Interviewer: The target is bacterial thioredoxin: MADSENLLTVTDGNFNEEVEQSGDLTMIDFWAAWCGPCRIIAPVVEQLADEYSGKGLRVGKLDVDQNPSTAARYGVRSIPTVLFFKDGEVVDRLVGAMPKPYFDQKIEALLGD

The starting minibinder is: RREAEREAERFIRRHRDFFRRNRDIARRLRRLVRRLDSPLDVLAAFMFIEQNLHDPDRIREFLEVMLR

All structures and outcomes here are computed predictions, not measurements.

The first trial changes binder aspartate 41 to proline and phenylalanine 48 to isoleucine. Does predicted affinity improve?

Designer: No, it is far poorer. In the starting design, Asp41 rests against target Pro99 and hydrogen-bonds to the target's Lys100 backbone, while Phe48 covers target Met98. The variant has no reliable placement. Proline cannot make that bond, though either mutation could be responsible.

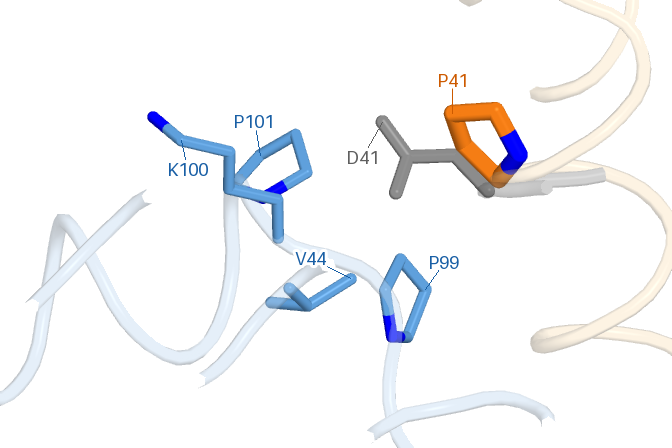
Binder aspartate 41 to proline, overlaid on the earlier pose near target Pro99 and Lys100, with the old side chain gray, the new orange and target residues blue. In every panel, a dashed line is a polar contact in that particular model; a bond that most other predictions lack is treated as absent in the text.

Interviewer: Is binder leucine 40 to tryptophan with arginine 58 to aspartate an upgrade or a downgrade?

Designer: A predicted downgrade. Leu40 grazes target Ile40 and Pro43, and Arg58 grazes target Val95. Added bulk or reversed charge may matter, but the new pose is too uncertain to tell.

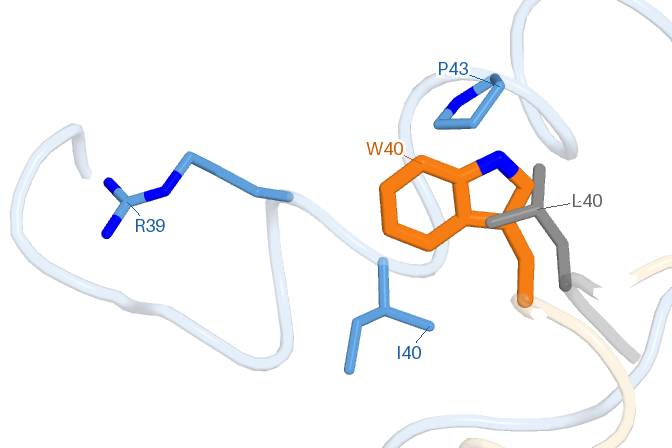
Binder leucine 40 to tryptophan, near target Arg39, Ile40 and Pro43.

Interviewer: With its leucine 40 and alanine 45 both changed to tyrosine, does the binder hold on differently?

Designer: Yes, its predicted hold is much weaker, with no dependable pose. Both original residues touch lightly, Ala45 at target Pro99. Two large rings may not fit there.

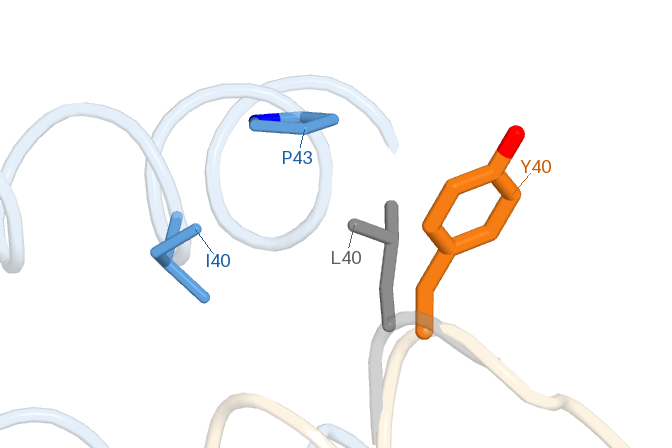
Binder leucine 40 to tyrosine, overlaid on the earlier pose near target Ile40 and Pro43.

Interviewer: Does binder phenylalanine 48 to leucine with arginine 58 to valine give better affinity?

Designer: No, far poorer predicted affinity, and the placement is unclear. Leucine may cover target Met98 less well than the ring does, while valine, a poor helix former, loses arginine's reach toward target Val95.

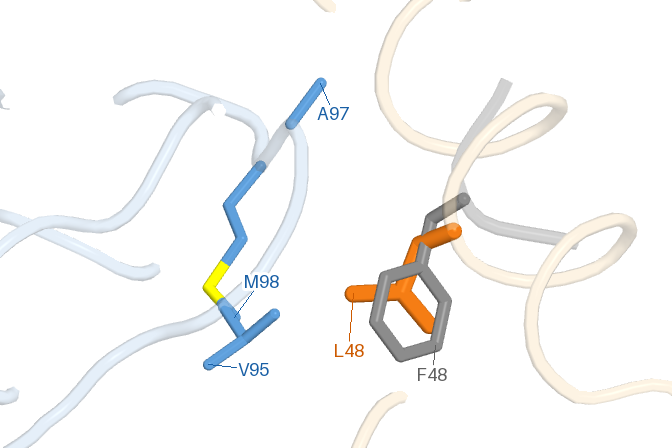
Binder phenylalanine 48 to leucine, near target Val95, Ala97 and Met98.

Interviewer: Is binder phenylalanine 62 to tyrosine with arginine 68 to proline an upgrade or a downgrade?

Designer: A large predicted downgrade, without a trustworthy pose. Phe62 lies against target Pro99 and Tyr102, where burying a hydroxyl could be costly. Arg68 only skims target Gln105, but proline might disturb the binder's end.

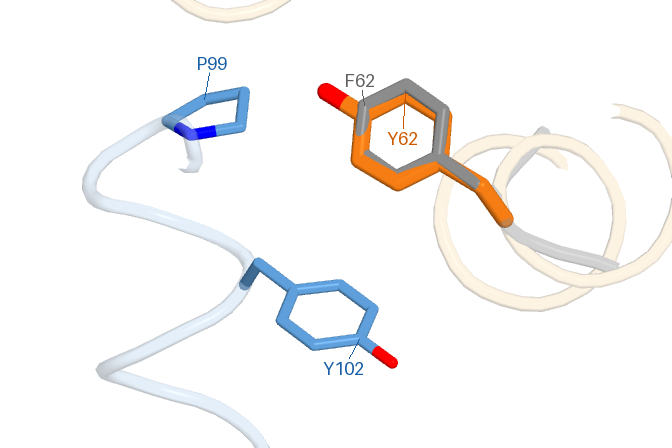
Binder phenylalanine 62 to tyrosine, overlaid on the earlier pose near target Pro99 and Tyr102.

Interviewer: Does binder aspartate 41 to tryptophan with alanine 45 to leucine change the hold?

Designer: Yes, the modelled hold drops sharply, and no clear pose emerges. The pair removes the carboxylate that bonds to target Lys100 and may crowd target Pro99.

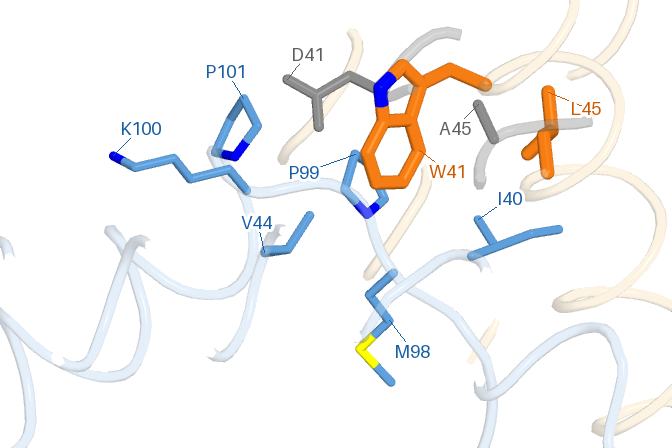
Binder aspartate 41 to tryptophan and alanine 45 to leucine, near target Pro99, Lys100 and Pro101.

Interviewer: Does binder alanine 44 to leucine with valine 65 to isoleucine give better affinity?

Designer: Yes, far better predicted affinity, and this becomes the working design. Ala44 meets only target Met98 and Pro99, whereas Leu44 also reaches target Ile40 and Ile41, apparently filling a hydrophobic hollow between helix and loop. Ile65 keeps valine's partners, target Tyr102 and Gln105, and binder Asp41 gains contact with target Pro101. The contacts suggest a role for Leu44, but the gain belongs to the pair.

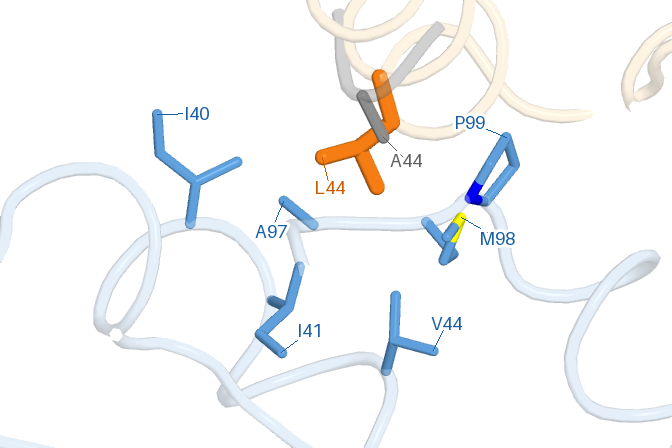
Binder alanine 44 to leucine, near target Ile40, Ile41, Met98 and Pro99.

Interviewer: Is binder leucine 36 to phenylalanine with leucine 44 to glutamate an upgrade or a downgrade?

Designer: A steep predicted downgrade from the working design, with uncertain placement. Leu36 only brushes target Pro101. Glutamate would put a charge among Leu44's nonpolar partners, where shedding water is probably expensive.

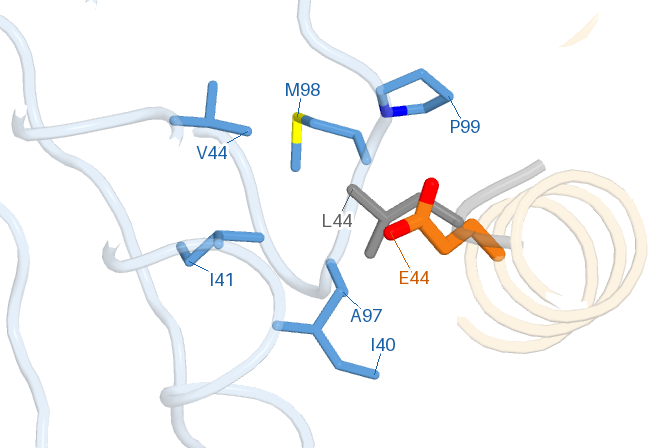
Binder leucine 44 to glutamate, near target Ile40, Ile41 and Met98.

Interviewer: With its aspartate 41 changed to leucine and arginine 68 to glutamate, does the binder hold on differently?

Designer: Yes, it is predicted to lose some hold. Leu41 merely grazes target Pro99, without the bond to target Lys100, and Glu68 loses arginine's light touch on target Gln105. The pose shifts: binder Phe48, Gln51 and Asn52 pick up target Tyr102, Gly96 and the Val95 backbone, respectively. Meanwhile binder Leu44 leaves target Ile41, and binder Met66 leaves target Tyr102. The new contacts apparently do not compensate.

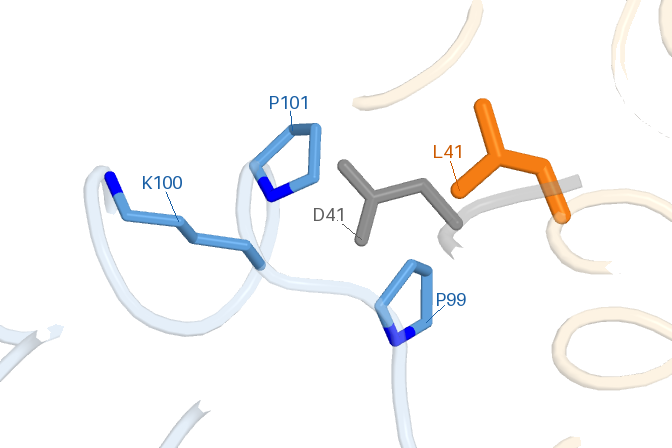
Binder aspartate 41 to leucine, near target Pro99, Lys100 and Pro101.

Interviewer: Does changing both binder aspartate 41 and leucine 44 to tryptophan give better affinity?

Designer: No, expected affinity is far poorer, and the pose is unresolved. Tryptophan cannot replace aspartate as an acceptor for the target's Lys100 backbone, and it probably overfills the hollow that Leu44 occupies.

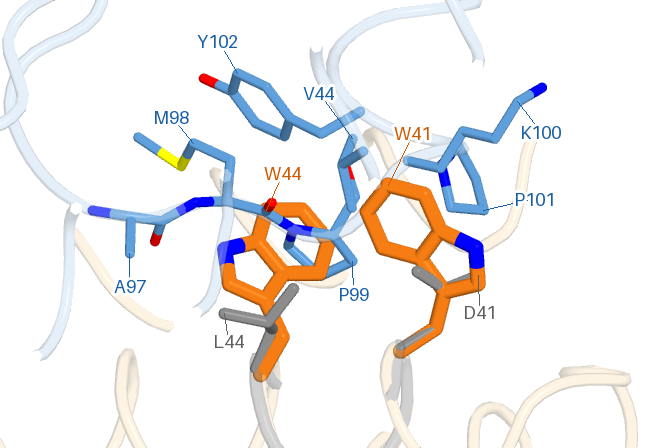
Binder leucine 44 and aspartate 41 to tryptophan, overlaid on the earlier pose near target Met98, Pro99 and Lys100.

Interviewer: Is binder aspartate 41 to methionine with methionine 66 to tyrosine an upgrade or a downgrade?

Designer: A large computed downgrade, with no reliable pose. Asp41's carboxylate is gone again. Flexible Met66 fits against target Pro99, Pro101 and Tyr102, a contour that a rigid ring may follow poorly.

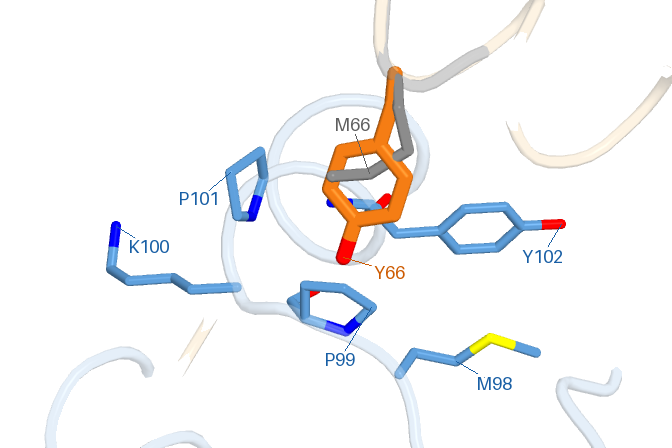
Binder methionine 66 to tyrosine, overlaid on the earlier pose near target Pro99, Pro101 and Tyr102.

Interviewer: Does binder serine 38 to aspartate with leucine 43 to lysine change the hold?

Designer: Yes, it is predicted to hold on better, so both mutations join the working design. Binder position 38 has no lasting target contact before or after, and Lys43 brushes target Ile40 just as Leu43 does. Binder Arg68 now settles against target Gln105. Contacts at the mutated sites do not explain the gain.

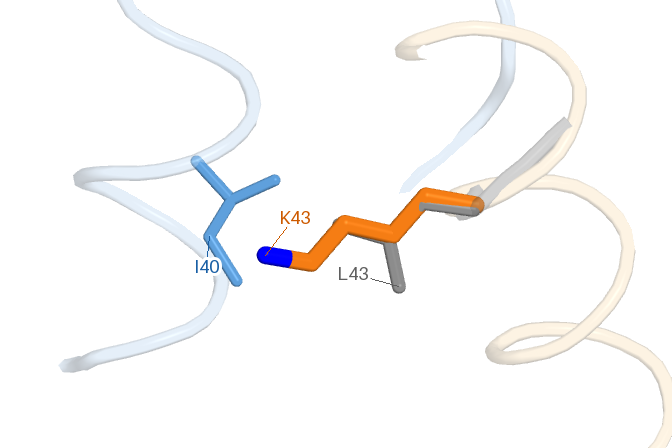
Binder leucine 43 to lysine, near target Ile40.

Interviewer: Does binder leucine 44 to methionine with phenylalanine 48 to valine give better affinity than that working design has?

Designer: No, poorer predicted affinity. Met44 trades target Ile41 for Ala97, while Val48 still meets target Met98. The binder's Arg68 backbone gains a hydrogen bond to target Gln105, but binder Asp41 loses its bond to target Lys100, and binder Met47 leaves target Pro37 and Ile40. Shape seems to matter even among hydrophobic side chains.

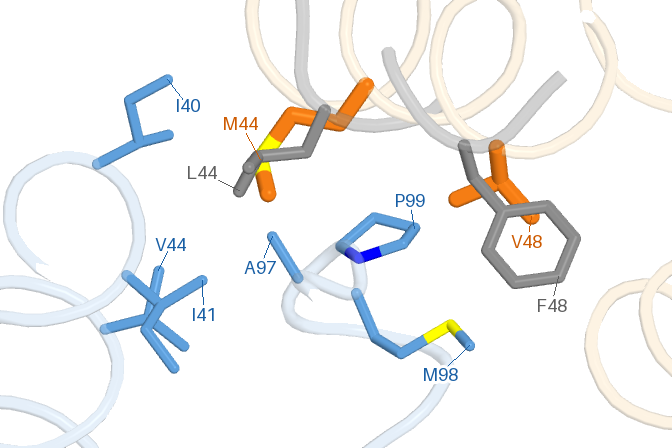
Binder leucine 44 to methionine and phenylalanine 48 to valine, near target Ile41, Ala97 and Met98.

Interviewer: Is binder methionine 47 to alanine with isoleucine 65 to valine an upgrade or a downgrade?

Designer: A large predicted downgrade. Met47 spans target Pro37 and Ile40, while alanine makes no consistent contact. Val65 retains target Tyr102 and Gln105. Losing methionine's reach is a plausible cause, though the smaller valine may also contribute.

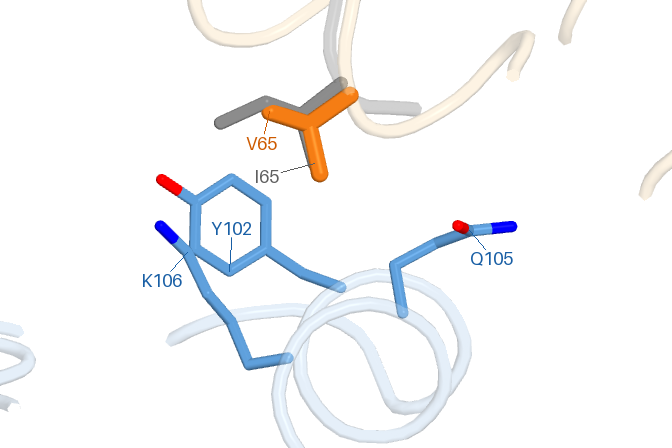
Binder isoleucine 65 to valine, near target Tyr102, Gln105 and Lys106.

Interviewer: With its lysine 43 changed to isoleucine and leucine 44 to tyrosine, does the binder hold on differently?

Designer: Yes, its modelled hold is much weaker and its placement doubtful. Lys43 only skims target Ile40, whereas Leu44 nestles among nonpolar target residues, where tyrosine may be too large and too polar.

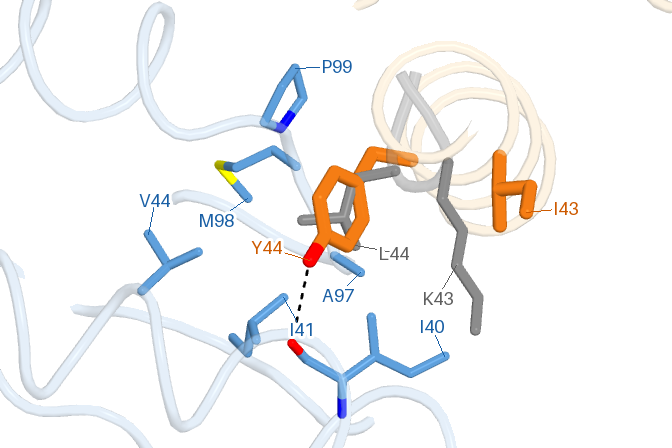
Binder leucine 44 to tyrosine and lysine 43 to isoleucine, near target Ile40, Ile41 and Met98.

Interviewer: Does binder aspartate 41 to valine with leucine 44 to tyrosine give better affinity?

Designer: No, far poorer predicted affinity, again without a settled pose. Valine's side chain cannot bond to target Lys100. Tyrosine faring badly alongside a different mutation fits the crowding idea, though neither trial isolates it.

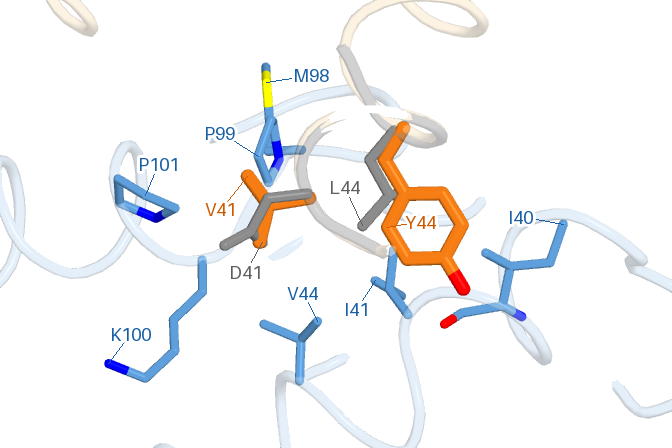
Binder leucine 44 to tyrosine and aspartate 41 to valine, overlaid on the earlier pose near target Ile41, Pro99 and Lys100.

Interviewer: Is binder leucine 40 to isoleucine with arginine 58 to serine an upgrade or a downgrade?

Designer: A predicted downgrade. In the working design, Arg58 now hydrogen-bonds to the target's Val95 backbone, and serine appears too short to reach. Leu40 brushes target Ile40, Pro43 and Val44, while its replacement touches only the first. Either loss could matter.

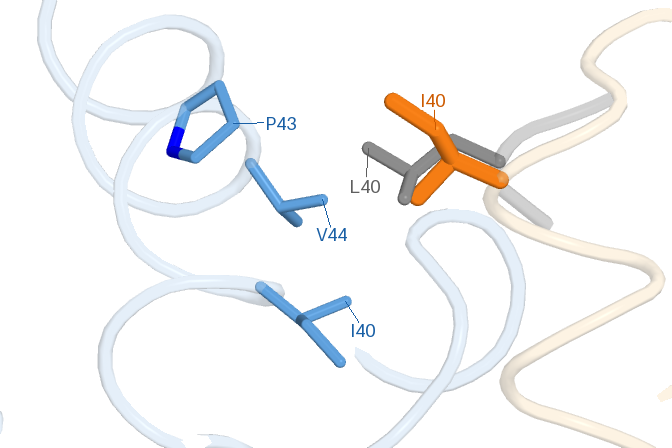
Binder leucine 40 to isoleucine, near target Ile40, Pro43 and Val44.

Interviewer: Which design is best overall?

Designer: The binder carrying serine 38 to aspartate, leucine 43 to lysine, alanine 44 to leucine and valine 65 to isoleucine. It is predicted to bind far better than the start, with a confidently modelled interface. Its sequence is: RREAEREAERFIRRHRDFFRRNRDIARRLRRLVRRLDDPLDVKLAFMFIEQNLHDPDRIREFLEIMLR

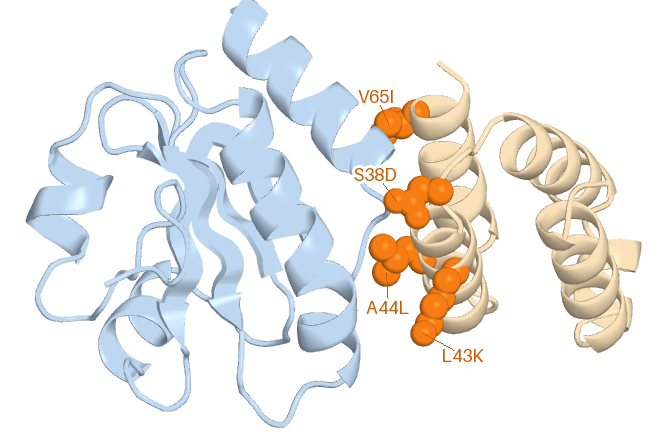
The whole final complex, with the target pale blue, the binder pale orange and side chains that differ from the start as orange spheres.

Interviewer: What does this target want from a binder?

Designer: The predictions favor closely fitted hydrophobic side chains. On one binder helix, Leu44 sits among target Ile40, Ile41, Met98 and Pro99, long Met47 reaches target Pro37 and Ile40, and aromatic Phe48 covers target Met98. On the next, Phe62, Ile65 and Met66 gather around target Tyr102.

They also favor polar anchors: binder Asp41 accepting a hydrogen bond from the target's Lys100 backbone, binder Arg58 donating one to the target's Val95 backbone, and binder Arg68 lying against target Gln105. Charge is welcome at the peripheral binder positions 38 and 43.

Because the mutations come in pairs, individual preferences remain inferences. Still, the predictions argue against replacing binder Asp41 with anything nonpolar, putting charge or a large ring at binder position 44, shortening its Met47, Phe48 or Arg58, or adding bulk at its positions 40, 45, 62 and 66.